The starting design was a 92-residue minibinder that rested its second and third helices against the target, a phage related protein, whose sequence here may represent a single domain.

Target sequence: MAQKHISIKLWFEEEGKYKTFIAPRTNTKTLFEALKLDETASKAKNLKEVLKSLEDRMKFIVRVFHNQFTLEDFQEGLQSFEVSDEVRRIMGEIMGYEEPDEEEDFLPAAETEDLQLKTE

Starting binder sequence: DRERERLRRELLEDVAEARREAEELLREERVDRVFIERYNEIRENAEAFEANIRDGLGDDLAALRLFRDHVLENYRFLKARVRQWLARARRQ

Modelled complex:
Amino acid sequence: MAQKHISIKLWFEEEGKYKTFIAPRTNTKTLFEALKLDETASKAKNLKEVLKSLEDRMKFIVRVFHNQFTLEDFQEGLQSFEVSDEVRRIMGEIMGYEEPDEEEDFLPAAETEDLQLKTE
Amino acid sequence: DRERERLRRELLEDVAEARREAEELLREERVDRVFIERYNEIRENAEAFEANIRDGLGDDLAALRLFRDHVLENYRFLKARVRQWLARARRQ
Repeated sequence: MAQKHISIKLWFEEEGKYKTFIAPRTNTKTLFEALKLDETASKAKNLKEVLKSLEDRMKFIVRVFHNQFTLEDFQEGLQSFEVSDEVRRIMGEIMGYEEPDEEEDFLPAAETEDLQLKTE
Repeated sequence: DRERERLRRELLEDVAEARREAEELLREERVDRVFIERYNEIRENAEAFEANIRDGLGDDLAALRLFRDHVLENYRFLKARVRQWLARARRQ
């Protein structure tokens, strides 16, 4: 039974380097909080609610890492295009979803087999 | 600008594709009603995204990307839950 620790790598501008943080072991309370945030996310109906959901998930993640970094550090340490992917990855790890070979599980059959079959 | 229009169309297509994939999974697997209810919530989320593009938020591409990412995440987690549920059903 493999145990995987949840980690995050953030850029710290003033120090000019990346720092990696490891979350302590999560528990059932953490799992339930993640599931509730996921449920609320599915109900967002406008940009304001989407941004609120994202911010709430980022705050939750800071708590999961026991405040080893701040929300501001989290927001500043990732480029804007990275934030969604990192939040999704960490939330999925907390909820026990496998990081997929999504391309294999969710790709249309044409994309999976197509690497060489659609020539000429 | 034409590049902006192309990008908006691409974002819309990403959501449409994720919706089709989720619908196909749910239809083929005859899943529990709870997954259908969650799918309907996510569909409303996707429709809100489409409306935001049409109603003029389409000029803020960073915001649209975040919204698109949000919708895709919802579909992705739904599919993951369905797959976990199916795996348990097979093992009994």

Helix 2 ran along the target from Asp38 to Lys45, making largely polar contacts. On helix 3, Phe67 and His70 sat by target Val50, while Phe77 nestled among target Asp38, Arg88, Met91, Gly92, Met95 and Tyr97. All structures and binding effects described here were inferred by computation, not observed. Each mutant was built on, and compared with, the best design so far, called the reference.

## Mutant 1

Changing arginine 81 to asparagine was predicted to weaken binding, so the starting design remained the reference. This helix 3 position kept its hydrogen bond and packing with target Tyr97, but the shorter, neutral side chain gave up a salt bridge to target Asp38. The pose also shifted, and either change may have contributed.

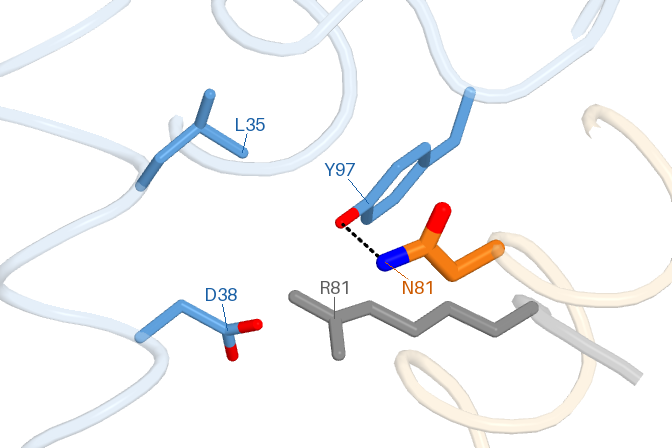
Arginine 81 to asparagine, with the old side chain gray, the new one orange, and target Leu35, Asp38 and Tyr97 blue. The close-ups each come from a single predicted structure, whose polar contacts are dashed; the text counts only contacts that most of the models share.

## Mutant 2

Glutamate 73 to methionine with asparagine 74 to serine, both on helix 3, ranked better and became the reference. Met73 traded a salt bridge with target Arg57 for packing against it, and still touched target Arg88. The small Ser74 lost a hydrogen bond to the backbone of target Ala41. Methionine may suit the hydrocarbon stems of those arginines, but neither edit was tested alone.

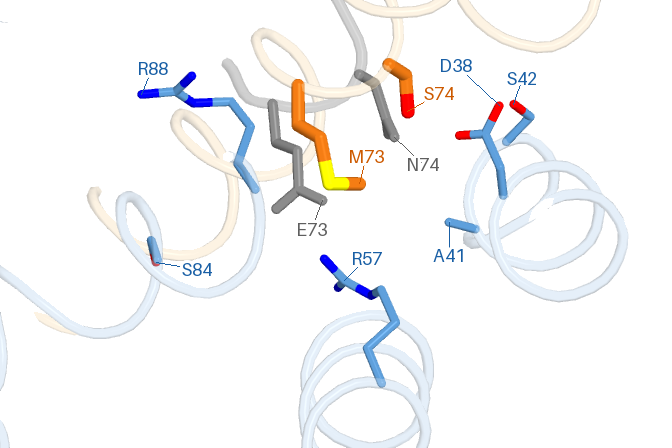
Glutamate 73 to methionine and asparagine 74 to serine, near target Ala41, Ser42, Arg57 and Arg88.

## Mutant 3

With histidine 70 to tryptophan and phenylalanine 77 to lysine, the design was far less likely to bind, by the model, and was dropped. No reliable pose emerged. His70 had hydrogen-bonded to target Arg57 and the backbone of Ala41, an arrangement that bulky tryptophan might disrupt. Lysine would bring a charge into the partly nonpolar site that Phe77 had filled.

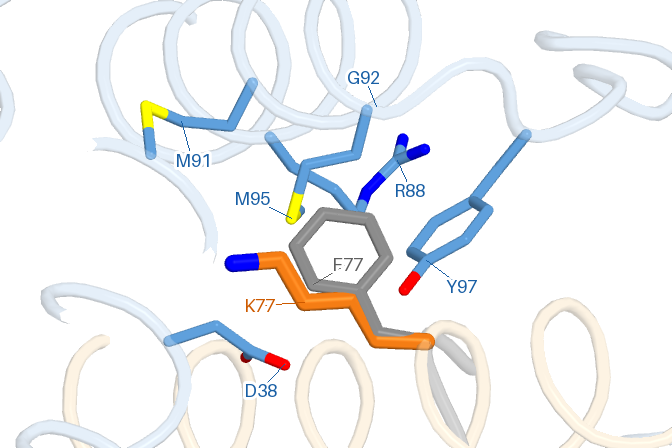
Phenylalanine 77 to lysine, overlaid on the earlier pose among target Asp38, Arg88, Met91, Met95 and Tyr97.

## Mutant 4

Glutamate 13 to lysine plus phenylalanine 77 to leucine ranked far worse and was discarded. The binder could not be placed with confidence. Glu13, on helix 1, had no lasting target contact, so suspicion fell on the lost aromatic ring, whose space leucine may fill poorly. An effect of the charge reversal could not be excluded.

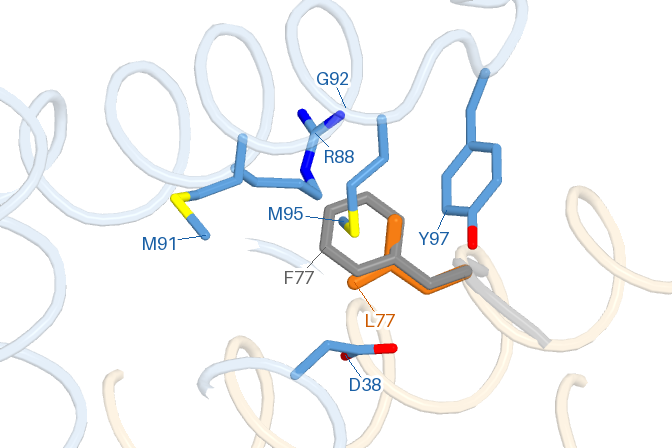
Phenylalanine 77 to leucine, overlaid on the earlier pose beside target Met91, Gly92, Met95 and Tyr97.

## Mutant 5

Pairing glutamate 21 to leucine with alanine 80 to phenylalanine was expected to hurt greatly, and the reference stood. Glu21 lay on helix 1 without a steady partner on the target, whereas Ala80, on helix 3, sat against target Tyr97. A large ring may not fit there, although the mutant's pose was too uncertain to tell.

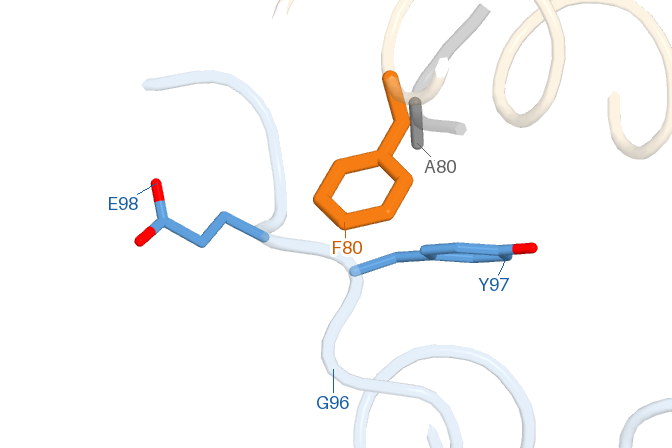
Alanine 80 to phenylalanine, near target Gly96, Tyr97 and Glu98.

## Mutant 6

Glutamate 17 to aspartate left predicted binding about the same and was not kept. The edit shortened a helix 1 side chain while preserving its charge, and neither version engaged the target consistently.

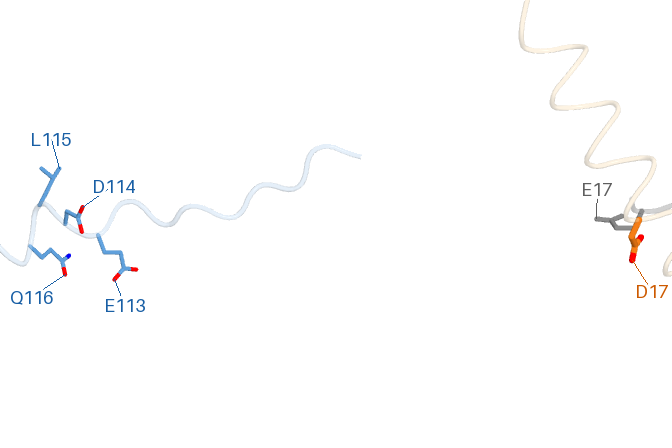
Glutamate 17 to aspartate, with target Glu113, Asp114, Leu115 and Gln116.

## Mutant 7

The design carrying methionine 73 to glutamate and glutamine 84 to glutamate was predicted to bind far worse and was set aside. Glu73 regained its salt bridge with target Arg57. Further along helix 3, Glu84 lost the hydrogen bond to the backbone of target Gly96 and most of its contact with Tyr97. Unlike glutamine, charged glutamate cannot donate a hydrogen bond, which may explain part of the drop.

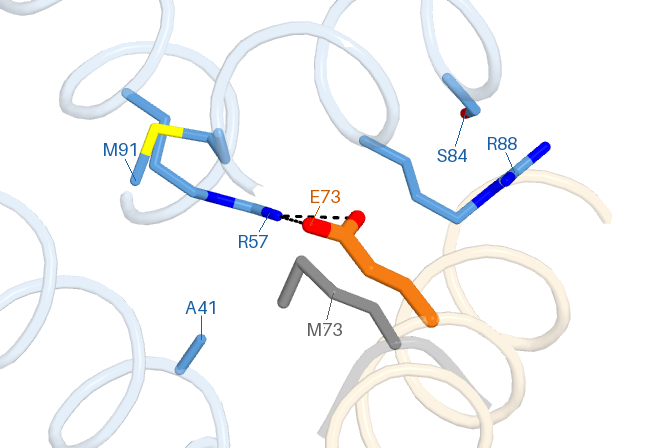
Methionine 73 to glutamate, near target Arg57, Ser84 and Arg88.

## Mutant 8

On its own, aspartate 14 to histidine ranked far worse and went no further. Asp14, on helix 1, had no persistent target contact, and the mutant gave no dependable pose. The contacts did not explain this result.

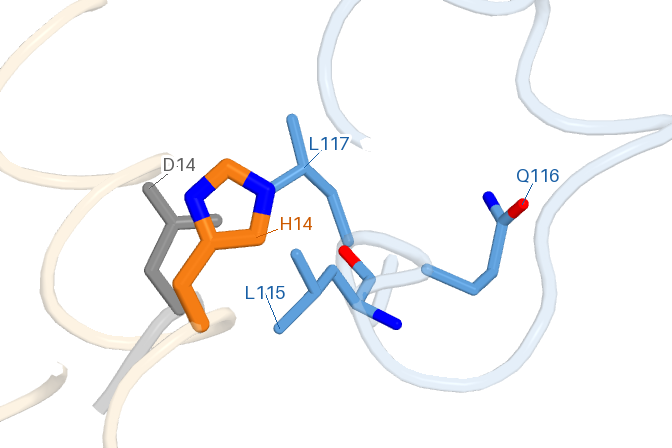
Aspartate 14 to histidine, overlaid on the earlier pose with target Leu115, Gln116 and Leu117.

## Mutant 9

Glycine 58 to isoleucine was predicted to strengthen binding and was carried forward. In the loop between helices 2 and 3, glycine had offered the target no side chain. Isoleucine reached target Leu47, plausibly helping by covering nonpolar surface. Binder Glu41 also recovered a hydrogen bond to target Ser42.

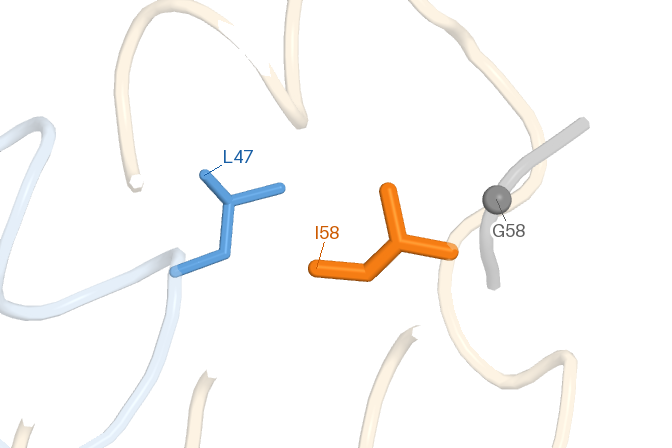
Glycine 58 to isoleucine beside target Leu47, with the old binder overlaid on the new pose.

## Mutant 10

Alanine 63 to tyrosine and arginine 76 to phenylalanine, both on helix 3, together ranked about level with the reference, which was retained. Tyr63 touched target Leu51 as well as Leu47. Phe76 still lay against target Arg88 and Pro100, without placing a positive charge beside that arginine. These apparently favorable changes brought no net predicted gain.

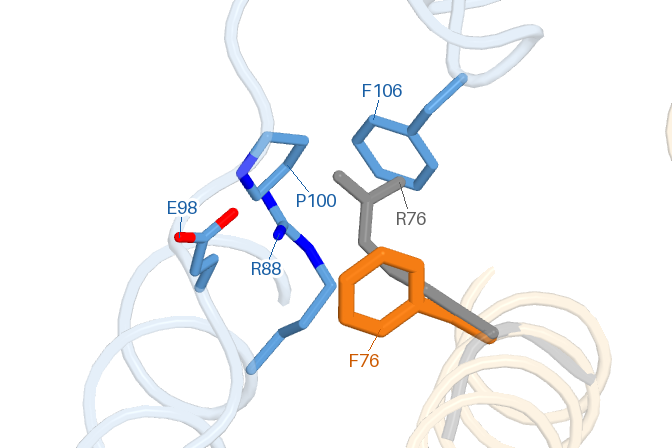
Arginine 76 to phenylalanine near target Arg88 and Pro100, with the old binder overlaid on the new pose.

## Mutant 11

Asparagine 45 to serine with leucine 61 to isoleucine made binding more likely, by the model, and both entered the reference. On helix 2, Ser45 kept the hydrogen bond to the backbone of target Ala44 but lost another to that of Ser42. Position 61, on helix 3, had no regular target contact before or after. With no contacts gained, the reason for the improvement was unclear.

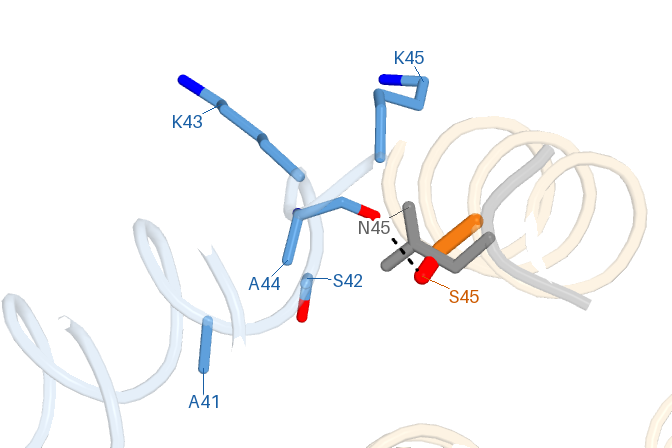
Asparagine 45 to serine, alongside target Ser42, Lys43, Ala44 and Lys45.

## Mutant 12

Glutamate 24 to arginine and glutamate 29 to asparagine were expected to make little difference and were not adopted. These positions, on helix 1 and the following loop, stayed outside the interface, which may be why the change in charge was tolerated.

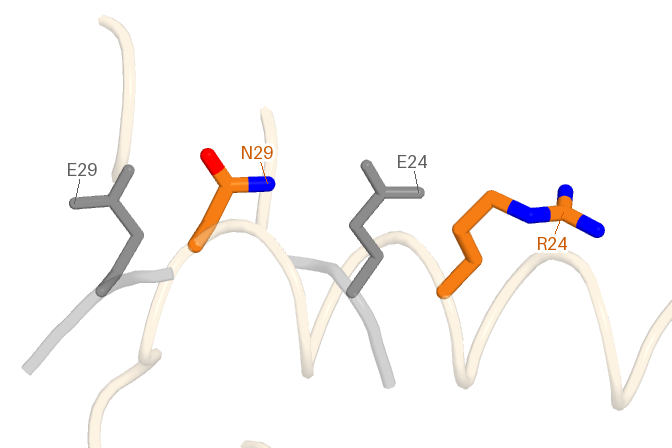
Glutamate 24 to arginine and glutamate 29 to asparagine, with no target residue near enough to draw.

## Mutant 13

Combining isoleucine 42 to tyrosine with glutamate 44 to arginine, on helix 2, was predicted to weaken binding sharply, so both were dropped. Tyr42 made fuller contact with target Ser42, but Arg44 lost the salt bridge and packing with target Lys45. Putting a positive charge near that lysine was a plausible cause, though the tyrosine could also have contributed.

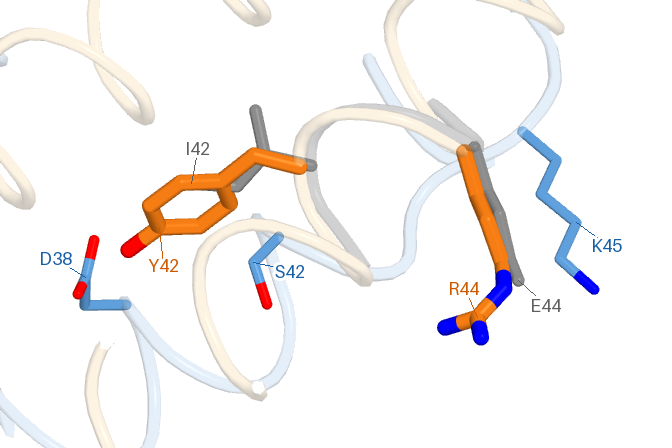
Isoleucine 42 to tyrosine and glutamate 44 to arginine, near target Asp38, Ser42 and Lys45.

## Mutant 14

Leucine 66 to histidine with phenylalanine 67 to valine ranked worse, leaving the reference unchanged. His66 settled against target Leu51, but Val67 only grazed target Leu47 and Val50, where the ring had pressed on Asn46 and Val50. Binder Glu44 also lost its salt bridge to target Lys45. New contacts from binder Arg38 and Phe49 apparently did not compensate.

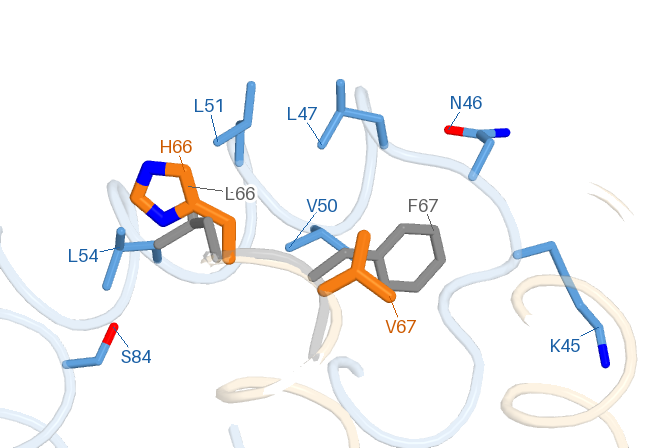
Leucine 66 to histidine and phenylalanine 67 to valine, by target Asn46, Leu47, Val50 and Leu51.

## Mutant 15

After asparagine 52 to alanine and methionine 73 to glutamine, predicted binding was essentially unchanged, and neither edit was kept. Asn52, on helix 2, had only brushed target Lys45, so alanine gave up little. Gln73 hydrogen-bonded to target Arg57 and still lay against Arg88, suggesting that a long, neutral side chain could serve here even if polar.

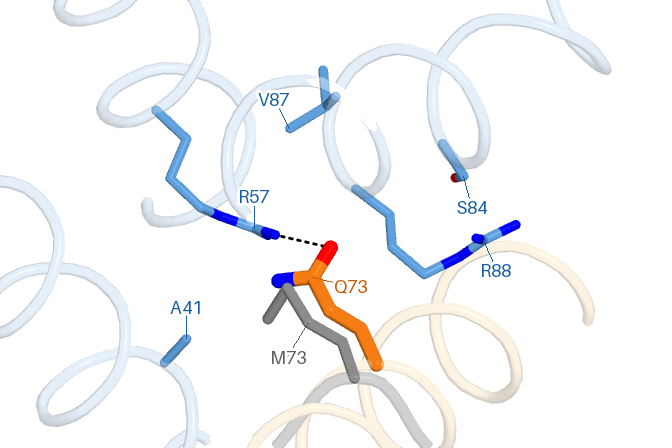
Methionine 73 to glutamine, near target Arg57, Val87 and Arg88.

## Mutant 16

Phenylalanine 67 to asparagine was expected to hurt severely and was rejected. No trustworthy pose remained once a small polar amide replaced the ring that had covered target Asn46 and Val50. Together with the valine mutant, this single edit suggested a need for nonpolar bulk at this position.

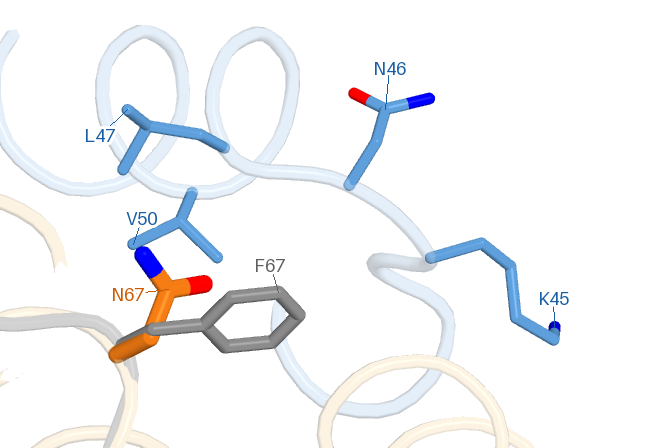
Phenylalanine 67 to asparagine, overlaid on the earlier pose beside target Lys45, Asn46, Leu47 and Val50.

## The final design

Mutant 11 was the best overall and ranked far better than the start. It carried asparagine 45 to serine, glycine 58 to isoleucine, leucine 61 to isoleucine, glutamate 73 to methionine and asparagine 74 to serine.

Final binder sequence: DRERERLRRELLEDVAEARREAEELLREERVDRVFIERYNEIRESAEAFEANIRDGLIDDIAALRLFRDHVLMSYRFLKARVRQWLARARRQ

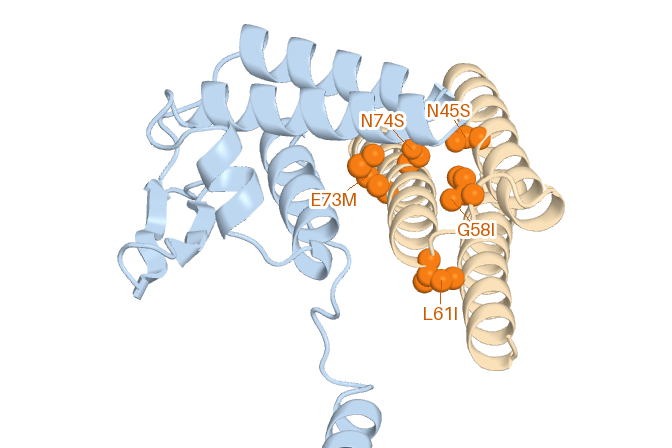
The final complex, with the target pale blue, the binder pale orange, and side chains that differ from the start as orange spheres.

## What the predictions favored

The predictions favored an interface built on helix 3, with Phe67 against target Val50, Phe77 by target Met91 and Met95, and His70 making hydrogen bonds between them. Position 73 did best with a long, uncharged side chain, methionine or glutamine, across target Arg57 and Arg88. At the edge, a nonpolar Ile58 against target Leu47 was preferred to glycine.

Around this core, the favored binder placed acidic Glu44 by target Lys45, Ser45 and Gln84 within hydrogen-bonding reach of the target backbone, and small Ala80 against target Tyr97. Arg81 outranked asparagine, although its salt bridge was absent from the final model.

Single edits argued against asparagine at binder positions 67 and 81 and, for unknown reasons, histidine at 14. Paired edits argued more tentatively for avoiding smaller or charged replacements for Phe77, bulky rings at 70 or 80, positive charge at 44, and negative charge at 73 or 84.